Client: What surface does this antibody Fv cover on its target, putative actin-depolymerizing factor 11 from flowering plants?

The target sequence: MVLHDDCKLTFLELKERRTFRSIVYKIEDNMQVIVEKHHYKKMHGEREQSYEEFANSLPADECRYAILDIEFVPGERKICFIAWSPSTAKMRKKMIYSSTKDRFKRELDGIQVEFHATDLTDISLDAIRRRIN

The starting Fv: VH: QVQLVQSGAEVKKPGASVKVSCKASGYTFTSYFINWMRQAPGQGLEWMGWIFSGIGLTTYADKFQGRVTFTLDTSISTAYMELSRLRSDDTAVYYCAREPYDDDSDADDYWGQGTLVTVSS VL: DVVMTQSPLSLPVTLGQPASISCRSSQSRPPSGGPIEVHWYLQKPGQSPQLLIYLNSNRYSGVPDRFSGSGSGTDFTLKISRVEAEDVGVYYCMQLLQLPDTFGQGTKLEIK

Folding the sequences together gives this model.
Amino acid sequence: MVLHDDCKLTFLELKERRTFRSIVYKIEDNMQVIVEKHHYKKMHGEREQSYEEFANSLPADECRYAILDIEFVPGERKICFIAWSPSTAKMRKKMIYSSTKDRFKRELDGIQVEFHATDLTDISLDAIRRRIN
Amino acid sequence: QVQLVQSGAEVKKPGASVKVSCKASGYTFTSYFINWMRQAPGQGLEWMGWIFSGIGLTTYADKFQGRVTFTLDTSISTAYMELSRLRSDDTAVYYCAREPYDDDSDADDYWGQGTLVTVSS
Amino acid sequence: DVVMTQSPLSLPVTLGQPASISCRSSQSRPPSGGPIEVHWYLQKPGQSPQLLIYLNSNRYSGVPDRFSGSGSGTDFTLKISRVEAEDVGVYYCMQLLQLPDTFGQGTKLEIK
Repeated sequence: MVLHDDCKLTFLELKERRTFRSIVYKIEDNMQVIVEKHHYKKMHGEREQSYEEFANSLPADECRYAILDIEFVPGERKICFIAWSPSTAKMRKKMIYSSTKDRFKRELDGIQVEFHATDLTDISLDAIRRRIN
Repeated sequence: QVQLVQSGAEVKKPGASVKVSCKASGYTFTSYFINWMRQAPGQGLEWMGWIFSGIGLTTYADKFQGRVTFTLDTSISTAYMELSRLRSDDTAVYYCAREPYDDDSDADDYWGQGTLVTVSS
Repeated sequence: DVVMTQSPLSLPVTLGQPASISCRSSQSRPPSGGPIEVHWYLQKPGQSPQLLIYLNSNRYSGVPDRFSGSGSGTDFTLKISRVEAEDVGVYYCMQLLQLPDTFGQGTKLEIK
């Protein structure tokens, strides 16, 4: 497994500068992990609309890894790692993502909470709030 | 042109080990799974597991866990299956087959010619 | 393990007539969407298996259009619209829906 240089750099920008509120990673066919998408942190507090942008970026039938920076209580931000593994994704892809997850996570220092999600209800705003509060 | 060429037939005694090779050509070896199957005389196909040539990740069917090992030599595009503590009911033709790691298909589209392993006292 | 049950196990057919092979899985994938990871193979006498149909309904390159696959849920079917002599052999369905991967028992197609 090889990480594109952007994987760590984009994560650090989210972690240290909070430029991004979310990052979506994909394992390419050559086993390189890349940043597929990222979403800017919005300056006004429309959390539901910003969350919908992130949630809509997750494909319904393909696996991904994702990072979500979320703060329900001021001063209590959490960096969440999401292992997105929809039930309709190919079994082979689910196995590859599952087997490389811990190795990839070790490259991203500062993850505080991990979710395994097979559909969006596993990572709804309410589900996330319950887990971290 | 895609080709998988397996090592020749083997005769083994109970308790021994066998190592079957599967040499691939005509495609990017590290982008595919290699599945291993076997077929006892007069019987159907049985999946033994796979190895992903890109990172050496293996999955073994529970029935073979602890007795089978898949390995690779990517420098010569070759996969290996080693089965230990052989029994007479391990007598079978052993097949390797490639399976794509992509979005198009996960079917075994090219198969090796088969390797007969006979286990007898 | 997911058991794939083929029916019939022996299928004698008159040349030029249709043939139909059934494959039933003991378990289904939880809900809707995504590819149906069921494949069909033919093993002609003395040969390695060859791919016919992948992902339930897609003909592999070079497979004649008299072969078709269909199905959903737990029930899958391979059809041959007009059987030819070269179609003789053992047909296997295979599922990759859950580990371990499993094959059906095989259906031996013969000319009457």

Consultant: It covers a helix spanning target M91 to T100, the loop leading into it, and a neighbouring patch from I27 to M31. Numbering runs sequentially along each chain and follows no antibody scheme. All structures and outcomes here are computed, not measured. Each design is compared with the incumbent, the best so far.

Client: Heavy-chain F33 rests against target R92 and I96. How does F33L bind compared with the starting Fv?

Consultant: It is predicted to bind more weakly. Its pose is uncertain, but leucine probably cannot replace the broad, flat face that phenylalanine offers to an arginine and an isoleucine.

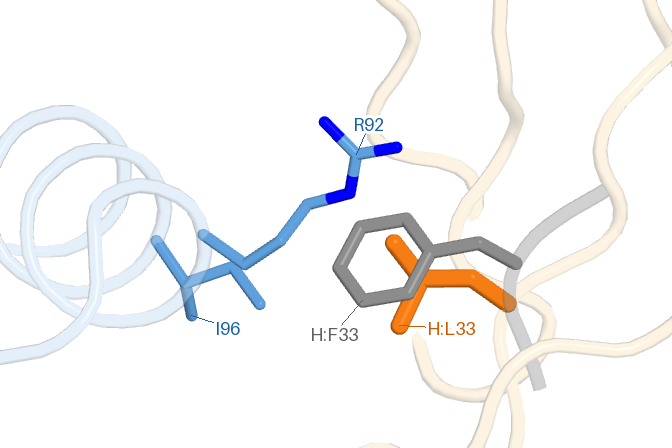
Heavy-chain F33L beside target R92 and I96, with the old side chain gray, the new one orange and target residues blue. Only one of the repeated predictions is pictured each time, with dashes for its possible hydrogen bonds; the text goes by what most predictions agree on, which may be fewer bonds.

Client: Heavy-chain I55 touches target M31. How does I55L stack up against the incumbent?

Consultant: Roughly level in predicted binding, so isoleucine stays. There is no reliable pose to inspect, though a similarly sized hydrophobic side chain plausibly does the same job.

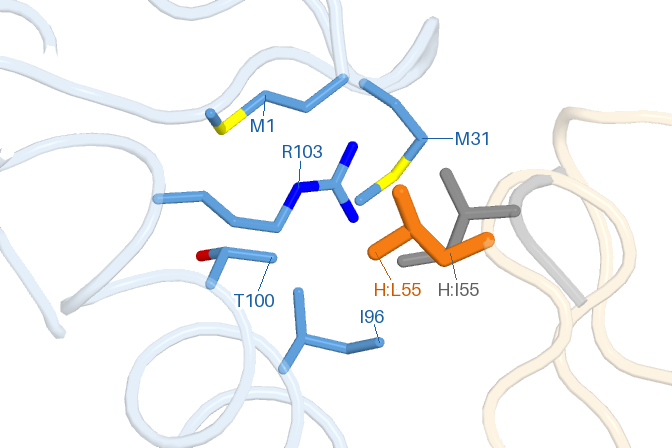
Heavy-chain I55L with target residues including M31, I96 and T100.

Client: Light-chain S32 only grazes target T88. What is your verdict on S32G?

Consultant: Favourable; predicted binding goes up, and this becomes the incumbent. The glycine backbone hydrogen-bonds to target K94. Heavy-chain Y101 gains a backbone hydrogen bond to target K93 but leaves M31. Heavy-chain L57 replaces heavy-chain T59 against target M95, and heavy-chain D106 replaces light-chain P35 against target K90. Glycine's flexibility may let the loop, and with it the interface, settle differently.

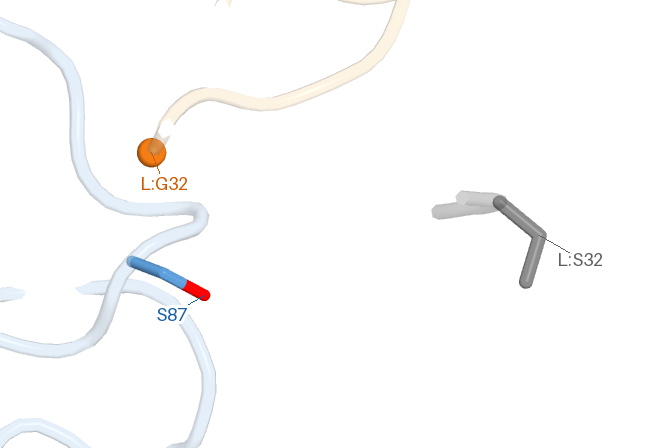
Light-chain S32G near target S87, with the old binder laid onto the new pose.

Client: Heavy-chain E99 lies against target R92 and forms a salt bridge with it. Is binding preserved with E99G?

Consultant: No, the prediction is that it's reduced. Glycine hardly reaches the arginine, and heavy-chain Y101 loses its backbone bond to target K93. The likely cost is removing a negative partner for a positive charge within the interface.

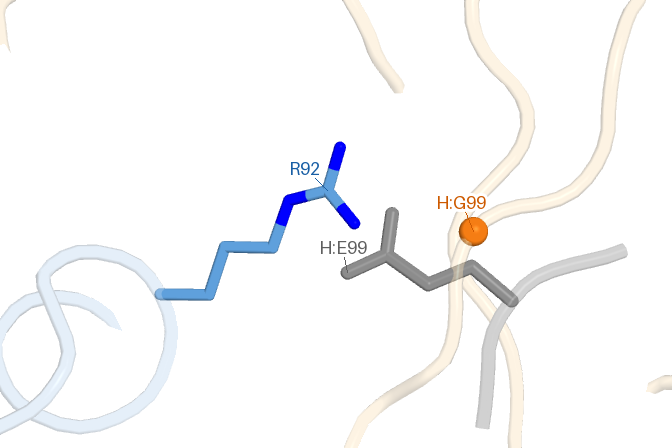
Heavy-chain E99G beside target R92.

Client: Heavy-chain F52 sits against target M31 and I96. Would F52L outcompete the incumbent?

Consultant: No, it is expected to lose by a wide margin. No dependable pose emerges, but leucine may be too small to span both hydrophobic residues.

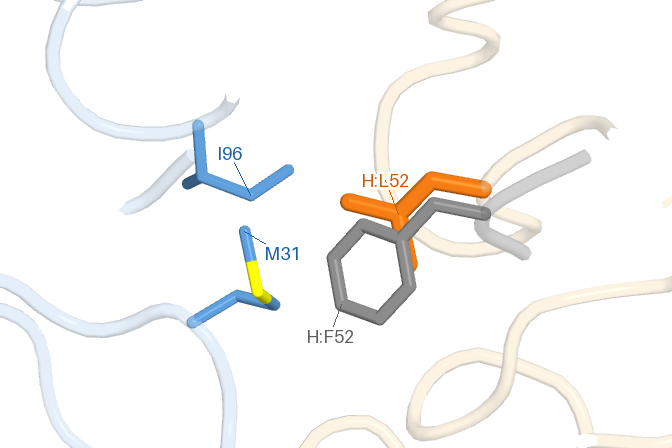
Heavy-chain F52L with target M31 and I96.

Client: Is heavy-chain F52I, replacing that same ring against target M31 and I96, deleterious?

Consultant: Yes, it is predicted to be, though less severely than leucine. The pose is again uncertain, so contacts cannot explain that difference. Both results suggest that being hydrophobic is insufficient here, and that the ring's size or shape matters.

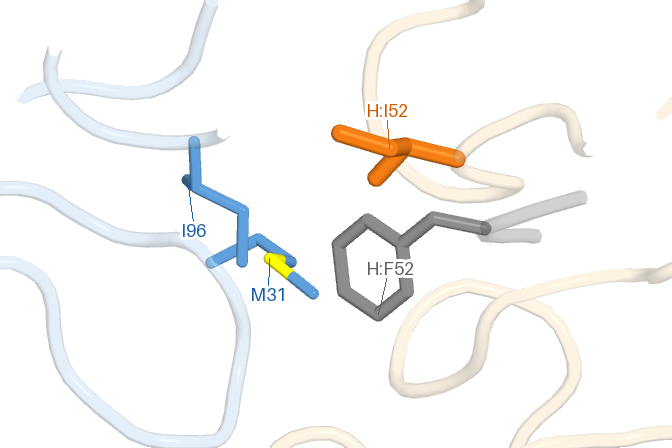
Heavy-chain F52I with target M31 and I96.

Client: Heavy-chain S31 hydrogen-bonds to the backbone of target D29, while light-chain E37 has no consistent target contact. Describe binding with heavy-chain S31K and light-chain E37P together.

Consultant: Modelled binding is far weaker than the incumbent's, with no trustworthy pose. Lysine might disrupt serine's short-range bond, or proline might distort the light-chain loop. Neither substitution can be blamed individually.

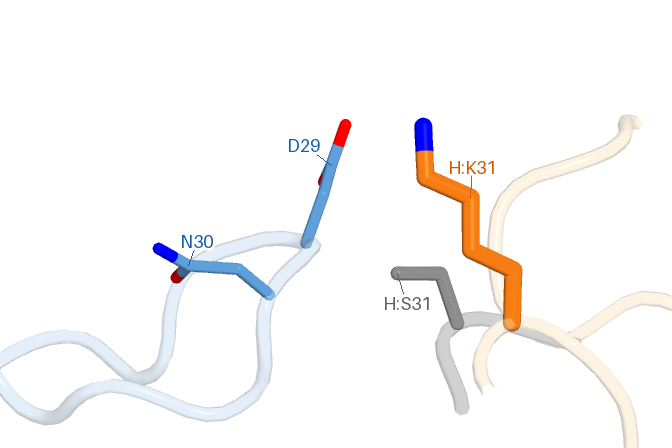
Heavy-chain S31K near target D29 and N30.

Client: Back to heavy-chain F33, against target R92 and I96. How does F33H stack up?

Consultant: Far behind the incumbent in predicted binding, and its placement is unresolved. Histidine is flat but smaller and more polar. Taken with leucine, it suggests this position needs a ring that is also hydrophobic.

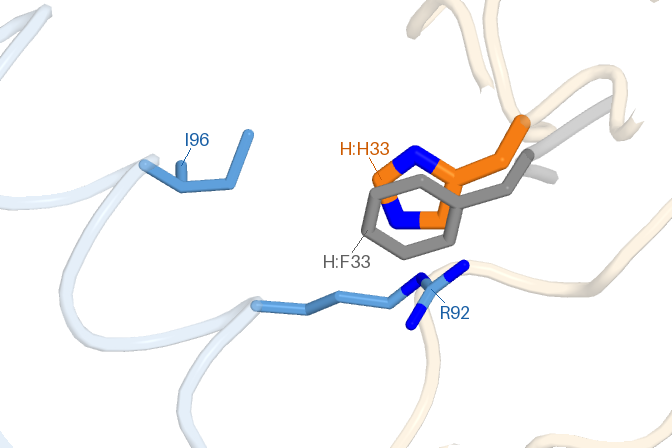
Heavy-chain F33H beside target R92 and I96.

Client: Heavy-chain Y101 contacts target E28, D29, K93 and I96, and its backbone bonds to K93. Your verdict on Y101G?

Consultant: Strongly unfavourable; computed binding falls sharply. Without a firm pose I can only infer that deleting the side chain empties the space between the target's helix and the neighbouring patch, and perhaps loosens the binder's loop.

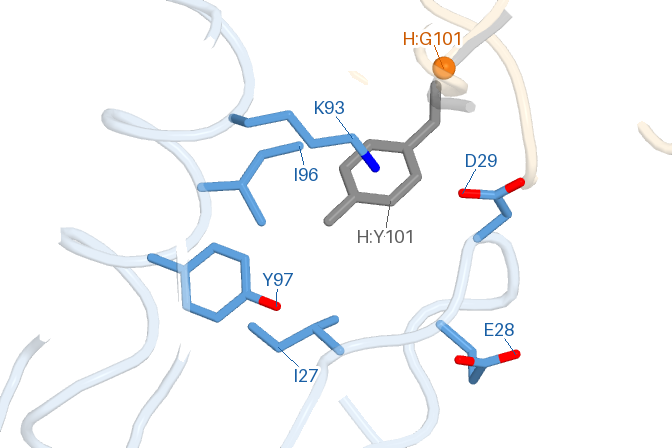
Heavy-chain Y101G among target I27, E28, D29, K93, I96 and Y97.

Client: Heavy-chain G54 just brushes target M31. Is binding preserved with G54K?

Consultant: No, it is predicted to be greatly reduced. The new contacts are unknown. There may be no room for lysine, or the loop may need a backbone turn that glycine makes easily.

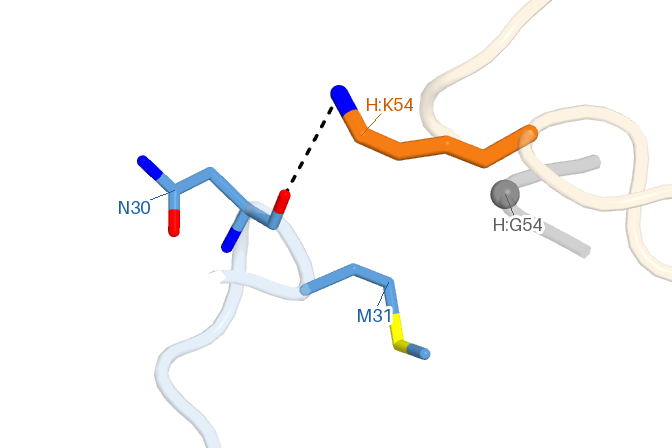
Heavy-chain G54K near target N30 and M31.

Client: Light-chain G34 makes only glancing contact with target S87 and T88. Would G34R outcompete the incumbent?

Consultant: Yes, plausibly, and by a large predicted margin. It joins light-chain S32G in the new incumbent. The arginine lies along target T88 and K90 and hydrogen-bonds to the T88 backbone, which apparently outweighs having K90's positive charge nearby. Elsewhere, heavy-chain D102 takes over the salt bridge to target K93 from heavy-chain D103, which no longer sits near the like charge of target E62. Heavy-chain Y101 loses its backbone bond to target K93.

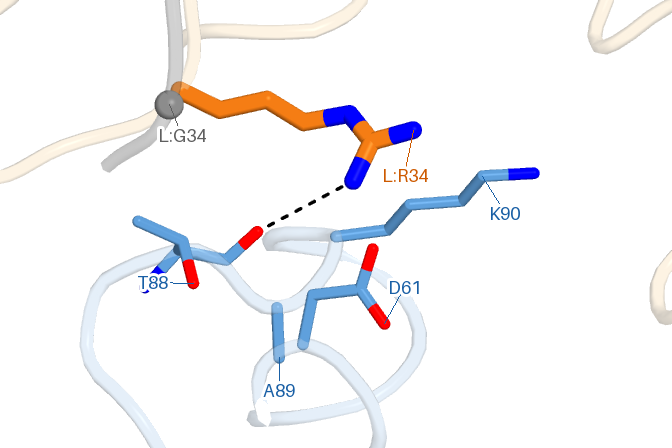
Light-chain G34R with target D61, T88, A89 and K90.

Client: Heavy-chain Y101 now hydrogen-bonds to the backbone of target I27 while touching E28, D29, K93 and I96. Is Y101Q deleterious?

Consultant: Yes, severely so in the prediction. Glutamine still touches target D29 and I96, bonds to the D29 backbone and uses its own backbone to bond to K93, but it misses I27 and E28. Heavy-chain S31, I55 and D102 lose their respective contacts with target D29, I96 and K93. Heavy-chain D103 gains a salt bridge to target K90 but approaches E62 again. Glutamine's hydrogen bonds seem a poor substitute for the ring's broad packing.

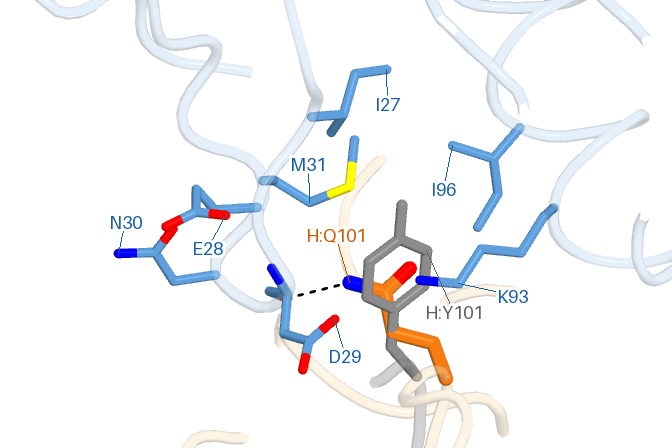
Heavy-chain Y101Q among target residues including I27, E28, D29, K93 and I96.

Client: Heavy-chain W50 lies against target R92 and M95, and light-chain L99 against target M91 and M95. Describe binding with heavy-chain W50Y plus light-chain L99I.

Consultant: The pair is predicted to bind more weakly than the incumbent. Tyrosine keeps target R92 and isoleucine keeps M91, but both lose M95. The backbone bond from light-chain L96 to target R92 also goes. Uncovering the methionine is a plausible cause, though each substitution's share is unknown.

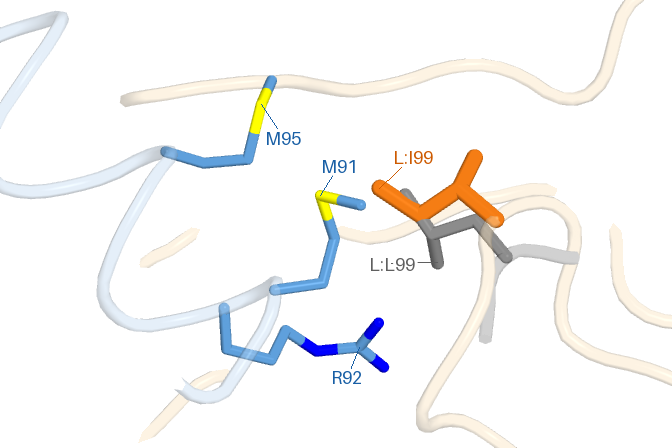
Light-chain L99I with target M91, R92 and M95.

Client: Heavy-chain D108 has no lasting target contact, and light-chain L97 skims target M91. How does heavy-chain D108F with light-chain L97T stack up?

Consultant: Ahead in predicted binding, so both enter the incumbent. Phenylalanine only grazes target R92, threonine only grazes M91, and light-chain L96 loses its backbone bond to target R92. These contacts don't explain the gain, and neither substitution can take the credit alone.

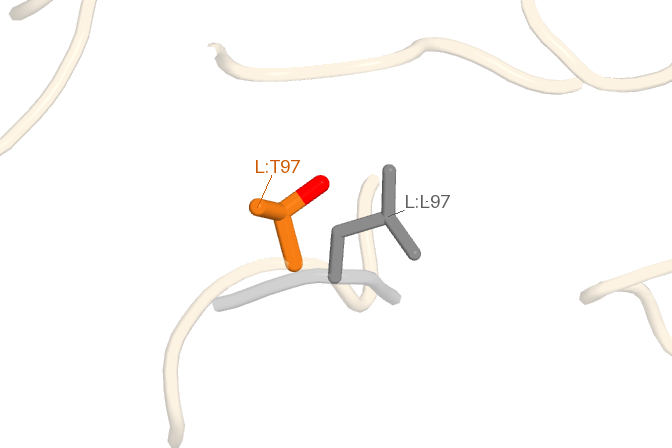
Light-chain L97T, with no target residue close enough to be drawn.

Client: In this incumbent, heavy-chain Y101 still bonds to target I27 and touches E28, D29, K93 and I96. What verdict does Y101Q get here?

Consultant: Unfavourable; modelled binding goes down. Glutamine contacts target D29 and I96 and makes a backbone bond to K93, but again misses I27 and E28. Heavy-chain S31 and I55 again lose target D29 and I96, respectively, suggesting that tyrosine also helps seat the neighbouring loops.

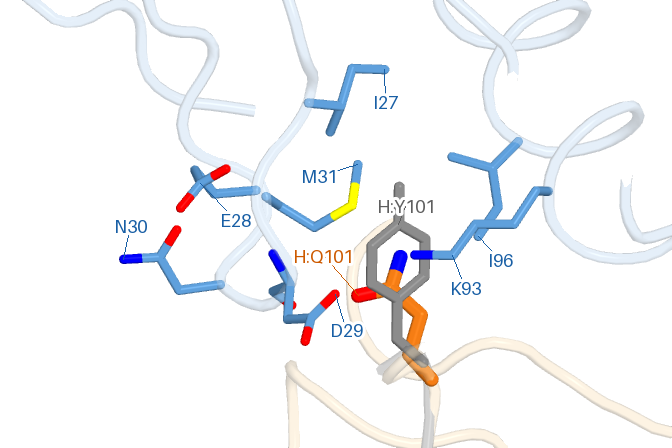
Heavy-chain Y101Q with target I27 through M31, K93 and I96.

Client: Heavy-chain D102 now sits near target D29, another negative charge. Is binding preserved with D102S?

Consultant: Yes, essentially preserved in the prediction, and the incumbent stays. Serine scarcely meets target D29, while heavy-chain I55 picks up target T100. Any repulsion relieved was perhaps small to begin with.

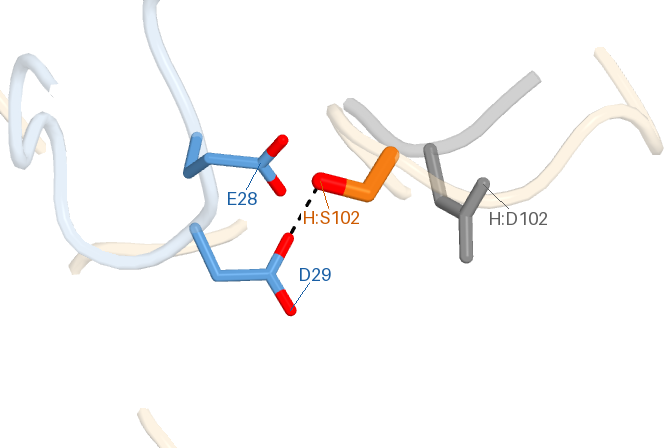
Heavy-chain D102S near target E28 and D29.

Client: Heavy-chain E99 retains its packing and salt bridge with target R92. Would E99G outcompete the present incumbent?

Consultant: No, it is expected to lose. Glycine makes no consistent target contact. The same result in two backgrounds supports the inference that this charge pairing matters.

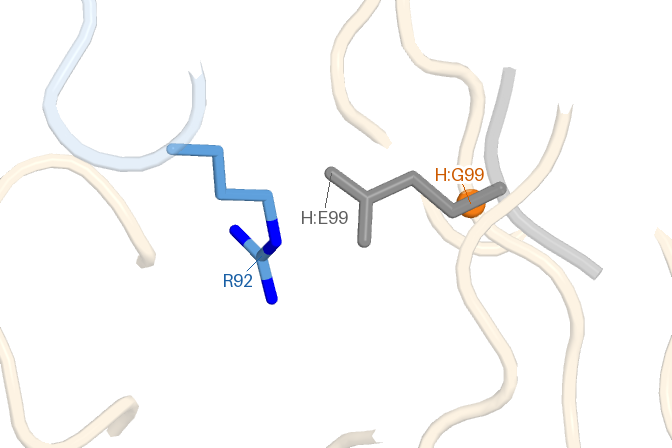
Heavy-chain E99G next to target R92.

Client: Which design is best overall?

Consultant: The one carrying light-chain S32G, G34R and L97T with heavy-chain D108F. Its predicted binding is far better than the starting Fv's, and its interface is modelled with confidence.

Its sequence: VH: QVQLVQSGAEVKKPGASVKVSCKASGYTFTSYFINWMRQAPGQGLEWMGWIFSGIGLTTYADKFQGRVTFTLDTSISTAYMELSRLRSDDTAVYYCAREPYDDDSDAFDYWGQGTLVTVSS VL: DVVMTQSPLSLPVTLGQPASISCRSSQSRPPGGRPIEVHWYLQKPGQSPQLLIYLNSNRYSGVPDRFSGSGSGTDFTLKISRVEAEDVGVYYCMQLTQLPDTFGQGTKLEIK

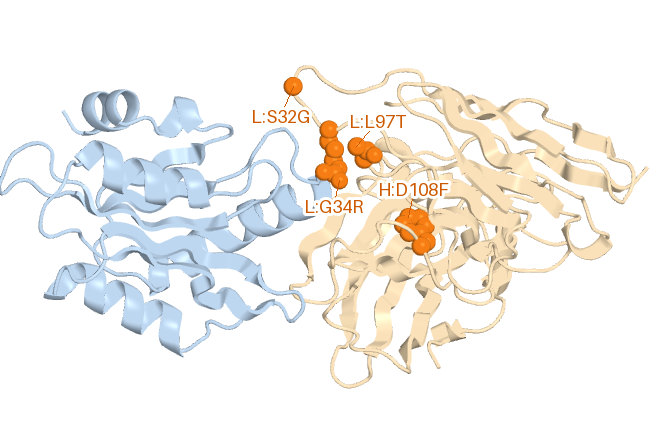
The whole final complex, with the target pale blue, the binder pale orange and side chains that differ from the start as orange spheres.

Client: So what does this target want from a binder?

Consultant: The predictions favour large aromatic side chains around target I96: heavy-chain F33, which also covers target R92, heavy-chain F52, which reaches target M31, and heavy-chain Y101, which extends to target I27 through D29. They favour an acid at heavy-chain 99 facing target R92, which also pairs with light-chain D101 and hydrogen-bonds to heavy-chain N35. Keeping heavy-chain W50 and light-chain L99 over target M95 looks useful, although that evidence comes from a paired change.

Near the target's T88 to K90 loop, the predictions favour glycine at light-chain 32 and, at light-chain 34, an arginine that reaches the target backbone. Heavy-chain F108 and light-chain T97 are supported only as a pair. Heavy-chain 55 tolerates leucine, and heavy-chain 102 tolerates serine.

They argue against trading the central rings for smaller or more polar side chains, removing the acid at heavy-chain 99, putting lysine at heavy-chain 54, or combining heavy-chain S31K with light-chain E37P.